Client: My target is a Holliday junction resolvase from Lactobacillaceae, possibly just one domain of it, and my binder is a nanobody.

Target sequence: MFSFDIEPLAQARPRIAPRPYPHIYDPNNVKKYKEELHSLAVQKMKESGLKLFDGALFIKISFYRPIQKSVSKKEHARRSIGHVLPVKKPDLDNYIKSTLDALNGAIWTDDAIIVDMFTRKRYSEQPRIDVEVLEIG

Starting nanobody: QVQLAETGGGLVQPGGARTLSCAASESIKNFLFMGWYRQAPGKPRELVAEIMRDGSQEYGDSLKGRFTISRDNAANTVNLQMNNLAPEDTALYYCNAFVRRDGPLNQYWGQGTQVTVSS

The two are predicted to dock like this:
Amino acid sequence: MFSFDIEPLAQARPRIAPRPYPHIYDPNNVKKYKEELHSLAVQKMKESGLKLFDGALFIKISFYRPIQKSVSKKEHARRSIGHVLPVKKPDLDNYIKSTLDALNGAIWTDDAIIVDMFTRKRYSEQPRIDVEVLEIG
Amino acid sequence: QVQLAETGGGLVQPGGARTLSCAASESIKNFLFMGWYRQAPGKPRELVAEIMRDGSQEYGDSLKGRFTISRDNAANTVNLQMNNLAPEDTALYYCNAFVRRDGPLNQYWGQGTQVTVSS
Repeated sequence: MFSFDIEPLAQARPRIAPRPYPHIYDPNNVKKYKEELHSLAVQKMKESGLKLFDGALFIKISFYRPIQKSVSKKEHARRSIGHVLPVKKPDLDNYIKSTLDALNGAIWTDDAIIVDMFTRKRYSEQPRIDVEVLEIG
Repeated sequence: QVQLAETGGGLVQPGGARTLSCAASESIKNFLFMGWYRQAPGKPRELVAEIMRDGSQEYGDSLKGRFTISRDNAANTVNLQMNNLAPEDTALYYCNAFVRRDGPLNQYWGQGTQVTVSS
């Protein structure tokens, strides 16, 4: 299992730049998130002595988003113990998209080899992304 | 069809300890992961603990190291040791399992076992 001490950031709509040639790019905050997460993952793989996974994968990802500072202390406590689930934006699929893009070439060769996936989003006082990878084929 | 049966619930005093057990109707050796969830009345079902096929574990944030999940492949059980129980731990505790068979990933739930911590 990998635990990355980084706040989850959802994929934003890609932008189109005409120069130096027509191409698609991410907003700066998403680009920085993907670069940081990729670097953290490369480091954890190296520390664990693991090579990139290249077989069929099951992955399990838990996104732990921060609890907003603007909520009451009562609501903050309720969120910290799981009595309130994050049912507003960002959408879970956008967390998945940005995070799978970031982990390509860091944990696995290409996310095309992911054949099963389980994901969740939750509030936490310790924002992070937990990733588990099992090679199943 | 996998069946899961939870045992070990009941009434416990604050500060007490309890072990829940989940017995599966078939070998759990190759299940992708198994875990425990809990649900208090009017609340969503929340993660307590999960254990992956490779033995790695994930815990819900609110548990602060008071709970420990373990797997016994020989006994075909997944166990939850709960320590220093408090009234906020009162809930119906469910076992679940995720199993890949010939094709789809399947999820199975037990019927649940009630844990009640007296105030």

What is the site like?

Consultant: It is mostly beta strand, with some loop and helix, and mixes hydrophobic and charged side chains. All structures and changes in binding here are predictions, not measurements. Numbering runs sequentially along each chain, without an antibody scheme.

Client: Could F33N, in CDR1, give the binder a tighter hold on the target?

Consultant: No, a looser hold is predicted. Neither the start nor this mutant has a reliable pose, so contacts can't explain the loss.

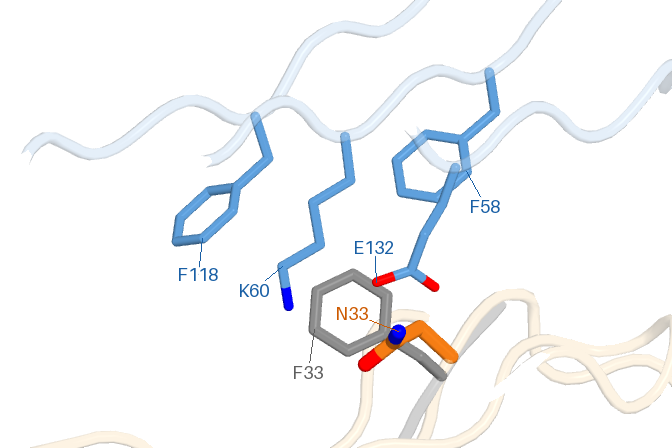
F33N near target Phe58, Lys60, Phe118 and Glu132, with the old side chain gray, the new one orange and target residues blue. Each close-up shows one of several predicted models, with close polar atoms joined by dashes; some don't hold up in repeat predictions, and the text doesn't count them.

Client: Does E58T, in CDR2, weaken or strengthen binding?

Consultant: It strengthens predicted binding and becomes the current lead. A credible pose emerges, with binder Thr58 hydrogen-bonding to target Glu132. Removing a negative charge near that carboxylate may help.

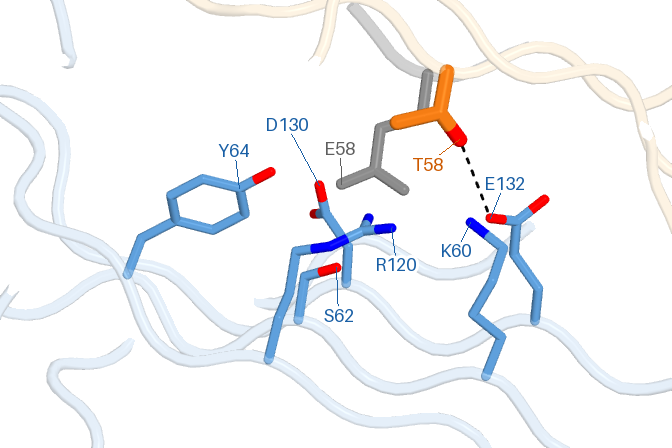
E58T with target Lys60, Arg120, Asp130 and Glu132.

Client: Is binding impaired by L32Y, in CDR1?

Consultant: Not at all; it's greatly enhanced in the model, so we keep it. Leucine packed only against target Phe58. Tyrosine also reaches Asp116, Leu134 and Ile136 and hydrogen-bonds to Asp116, apparently suiting a hydrophobic patch with a polar edge. Binder Phe98 gains contact with target Phe58, while binder Pro44 and Arg100 lose their packing on Leu85 and Ile136, respectively.

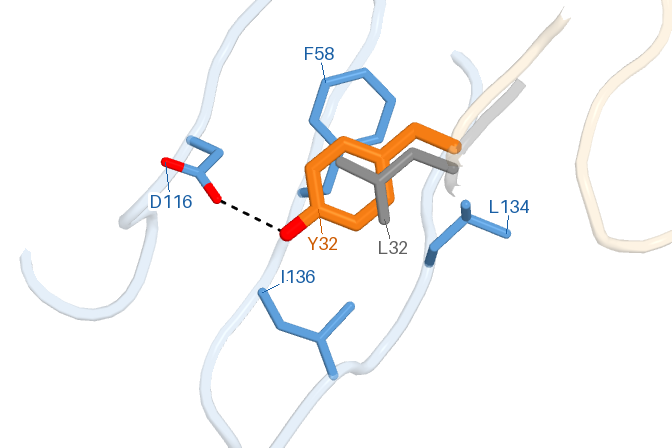
L32Y with target Phe58, Asp116, Leu134 and Ile136.

Client: Should I expect S56E, in CDR2, to leave binding intact or change it?

Consultant: Expect a change, much for the worse. Serine grazed target Met1 and Glu132. Glutamate packs on Met1 alone, perhaps repelled by Glu132.

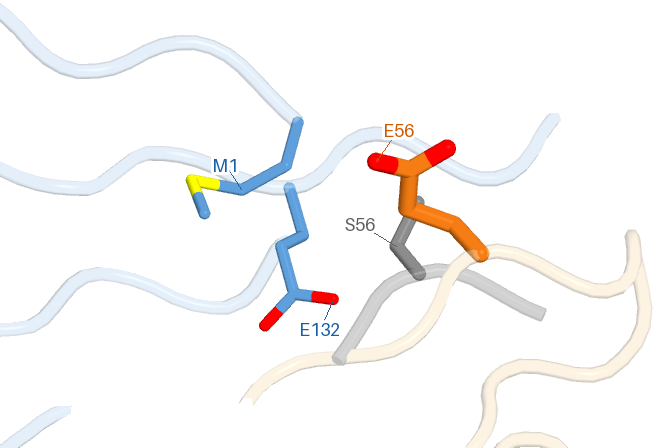
S56E beside target Met1 and Glu132.

Client: Could R53S, also in CDR2, tighten the hold?

Consultant: No, the computed hold loosens. Arginine brushed target Leu134, Glu135 and Ile136; serine brushes only Leu134. Binder Tyr32 also loses Leu134, although binder Lys43 picks up target His83.

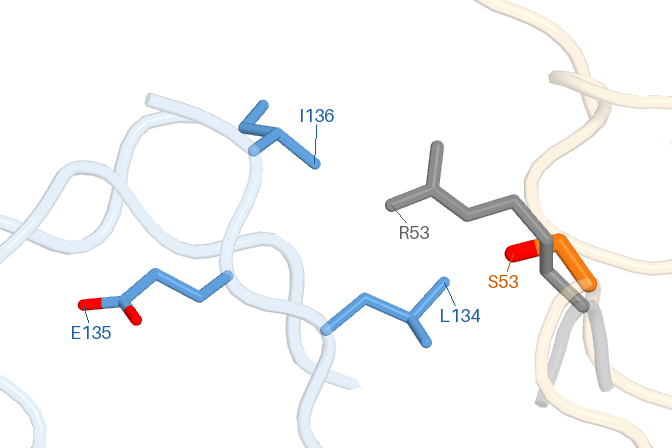
R53S with target Leu134, Glu135 and Ile136.

Client: Does R53W weaken or strengthen binding?

Consultant: It weakens it sharply in the prediction. Arginine's light contacts give way to an uncertain pose. A rigid, bulky ring may fit poorly where a flexible, charged chain lay.

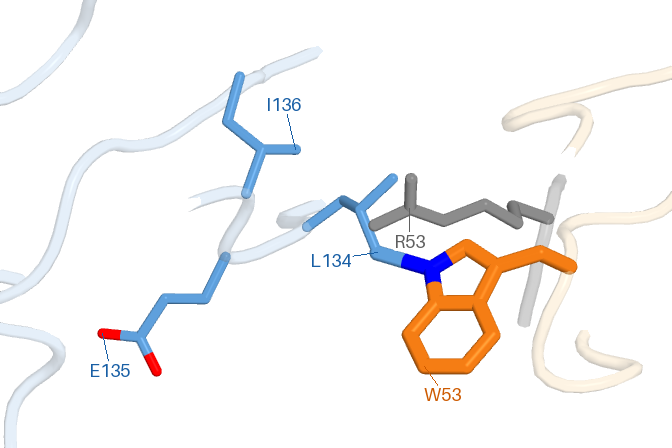
R53W with target Leu134, Glu135 and Ile136.

Client: Is binding impaired by F33H?

Consultant: Yes, predicted binding is severely impaired. In the current lead, binder Phe33 rests against target Phe58, Lys60 and Phe118. With histidine, no dependable pose remains; its polar ring probably suits those phenylalanines poorly.

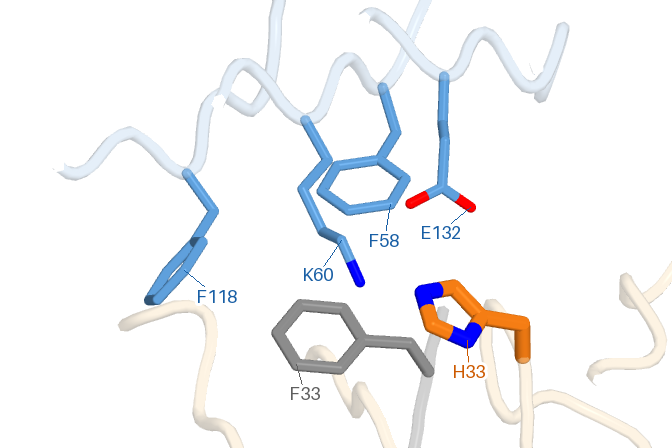
F33H among target Phe58, Lys60, Phe118 and Glu132.

Client: Should I expect F33Y to preserve binding or change it?

Consultant: Expect it to become far worse. Just one added hydroxyl leaves the pose unresolved. Together with asparagine and histidine, this suggests that the position wants a wholly nonpolar side chain.

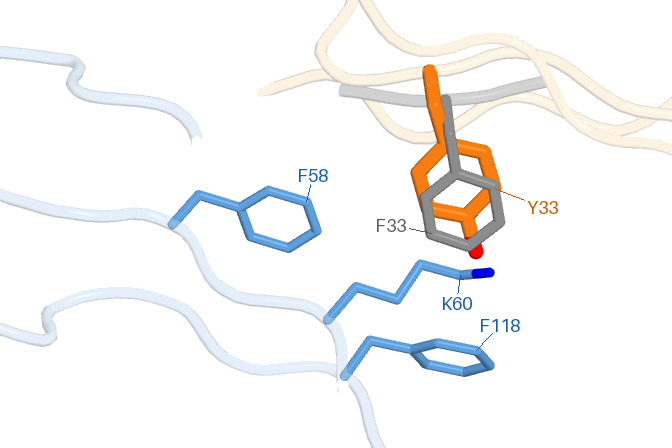
F33Y among target Phe58, Lys60 and Phe118.

Client: Could D54S, in CDR2, give a firmer grip?

Consultant: Yes, a firmer grip is predicted, and it joins E58T and L32Y in the current lead. Aspartate packed on target Leu134, which serine only skims, and binder Lys43 gains target His83. The benefit may come from removing a charge beside a hydrophobic residue.

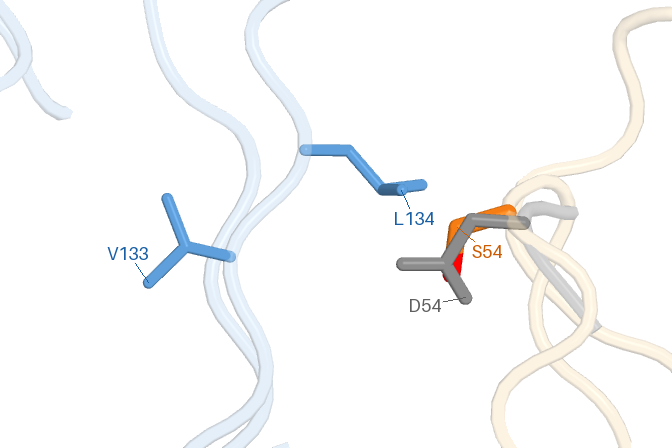
D54S beside target Val133 and Leu134.

Client: Does Y32N weaken or strengthen binding?

Consultant: It greatly weakens modelled binding, leaving no trustworthy pose. Asparagine can form hydrogen bonds, but is probably too short and polar to replace tyrosine across target Phe58, Leu134 and Ile136.

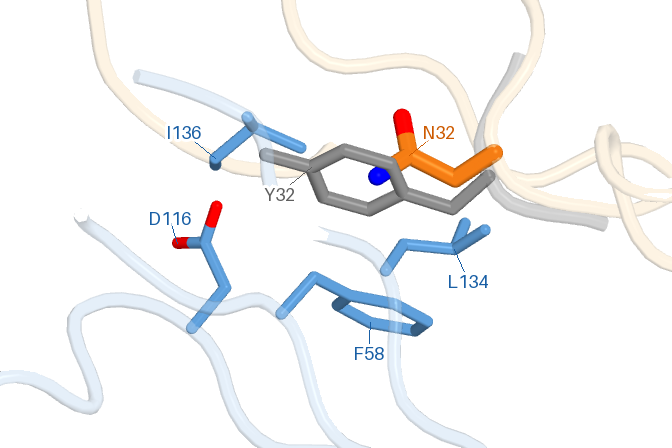
Y32N with target Phe58, Asp116, Leu134 and Ile136.

Client: Is binding impaired by E50Q, in CDR2?

Consultant: Yes, heavily, by the prediction. Binder Glu50 forms salt bridges with target Lys60 and Arg120. Glutamine is similar in shape but neutral, and the pose becomes uncertain, so the charge seems essential.

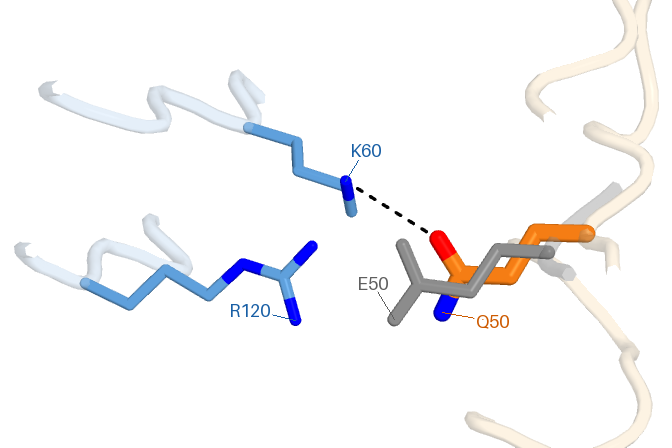
E50Q facing target Lys60 and Arg120.

Client: Should I expect the reversion Y32L to leave binding intact?

Consultant: No, expect a large change for the worse. Leucine keeps target Phe58 but gives up Leu134, Ile136 and Asp116, hydrogen bond included. Binder Glu46 also stops packing on target His83.

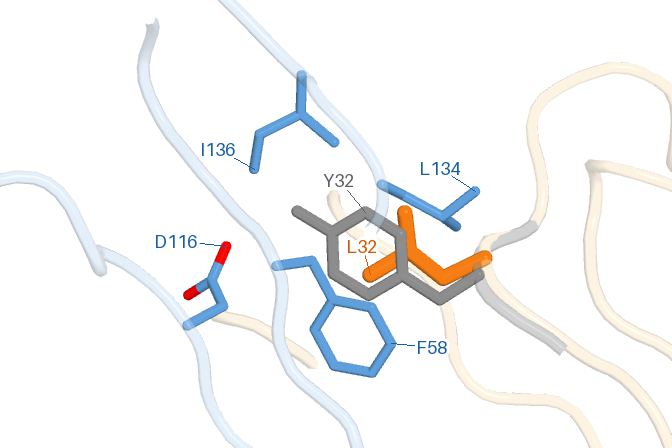
Y32L with target Phe58, Asp116, Leu134 and Ile136.

Client: Could M52H, in CDR2, tighten the hold?

Consultant: No, the predicted hold is far looser. Methionine nestles among target Phe58, Lys60, Glu132 and Leu134, whereas histidine yields no convincing pose. A pliable, nonpolar chain probably fills that space better.

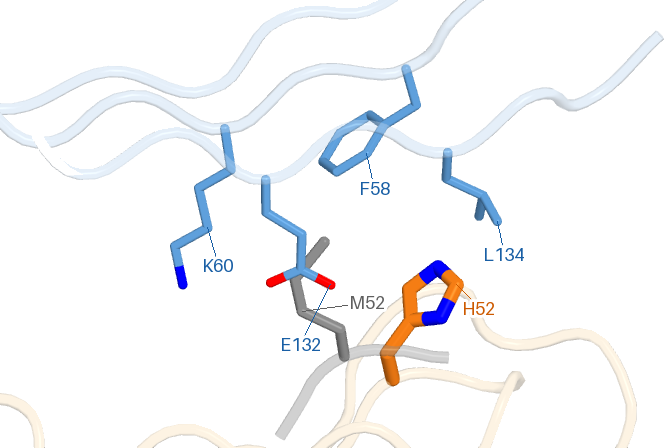
M52H among target Phe58, Lys60, Glu132 and Leu134.

Client: Does R100T, in CDR3, weaken or strengthen binding?

Consultant: It weakens computed binding. Arginine makes a salt bridge with target Asp116, while the short, neutral threonine makes no lasting contact with the target.

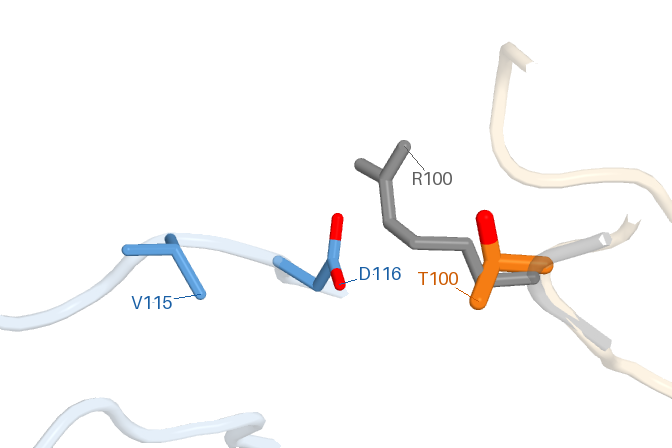
R100T near target Val115 and Asp116.

Client: Is binding impaired by Y32W?

Consultant: Yes, it's badly impaired in the model. Tryptophan still covers target Phe58, Leu134 and Ile136, but loses both the packing and the hydrogen bond with Asp116. Binder Leu105 loses Asp116 too, and binder Glu46 its packing on His83. New packing of binder Arg100 on Asp116 and a hydrogen bond from binder Thr58 to Glu132 don't compensate.

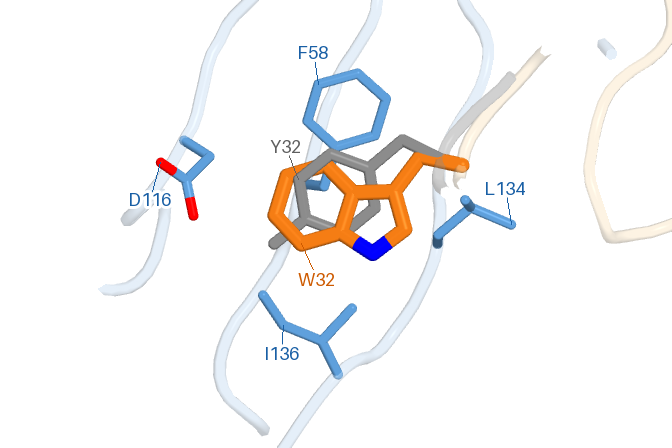
Y32W with target Phe58, Asp116, Leu134 and Ile136.

Client: Should I expect R53H to leave binding intact or change it?

Consultant: Expect a change for the worse. Histidine packs on target Leu134, as arginine does in the current lead, but binder Met52 loses that leucine. Since serine and tryptophan also fell short, arginine's flexible length or its charge may matter.

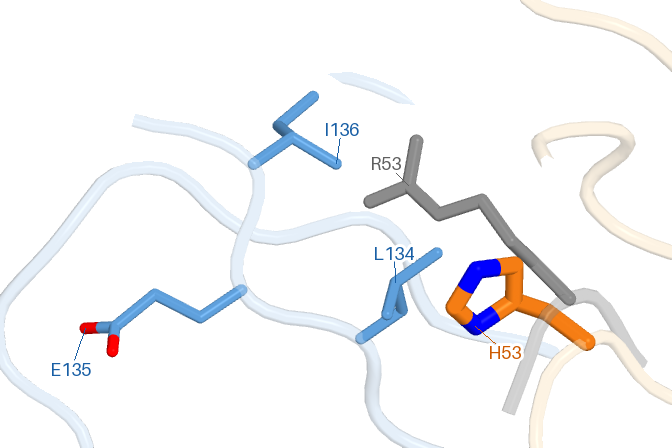
R53H with target Leu134, Glu135 and Ile136.

Client: Could Y32F give a tighter hold?

Consultant: No, a much looser one is predicted. Phenylalanine packs on the same target residues as tyrosine, but cannot hydrogen-bond to Asp116. This isolates the hydroxyl and suggests that packing alone is insufficient.

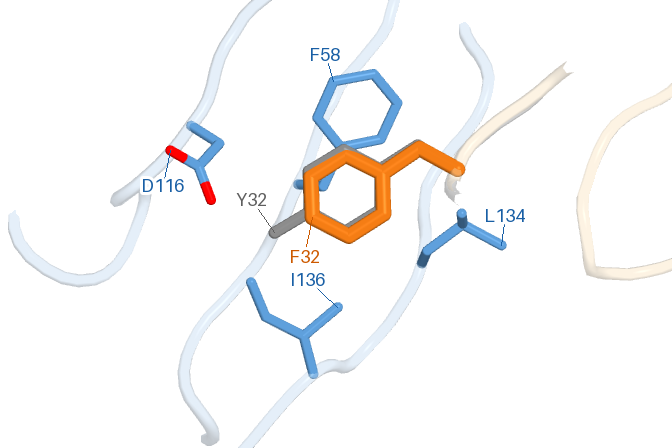
Y32F with target Phe58, Asp116, Leu134 and Ile136.

Client: Which design is best overall?

Consultant: The one carrying L32Y+D54S+E58T. It is predicted to bind far better than the start, with moderate confidence in its interface.

Final nanobody: QVQLAETGGGLVQPGGARTLSCAASESIKNFYFMGWYRQAPGKPRELVAEIMRSGSQTYGDSLKGRFTISRDNAANTVNLQMNNLAPEDTALYYCNAFVRRDGPLNQYWGQGTQVTVSS

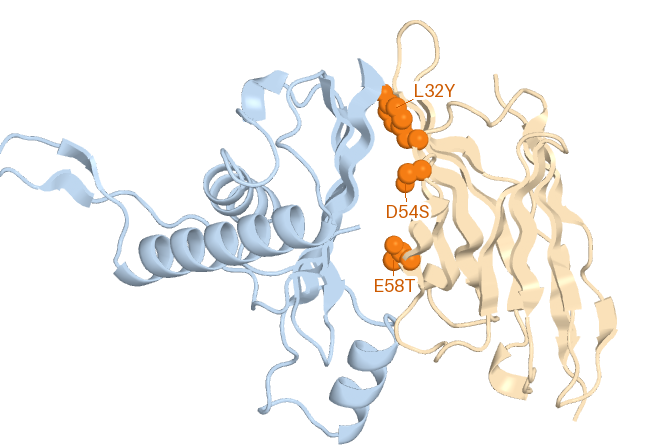
The final complex, with the target pale blue, the binder pale orange and side chains that differ from the start as orange spheres.

Client: So what does this target want from a binder?

Consultant: The predictions favor covering the target's hydrophobic patch of Phe58, Phe118, Leu134 and Ile136 with binder Tyr32, Phe33, Met52 and Phe98, while pairing the surrounding charges. Position 32 needs both a ring and a hydroxyl that reaches target Asp116. Binder Glu50 should stay negative for target Lys60 and Arg120, and binder Arg100 positive for Asp116. Arginine is preferred at binder position 53.

Small, neutral, polar residues are favored at binder positions 54, 56 and 58. In the final model it is Ser56, rather than Thr58, that hydrogen-bonds to target Glu132. The framework contributes too, though no trial tests it: binder Tyr37 meets target Arg120, Asp61 meets Ser124 and Arg128, and Lys43, Pro44 and Glu46 meet His83.

The predictions argue against acidic residues at binder positions 54, 56 and 58, polar groups at 33 and 52, and even close substitutes for Tyr32 or Glu50.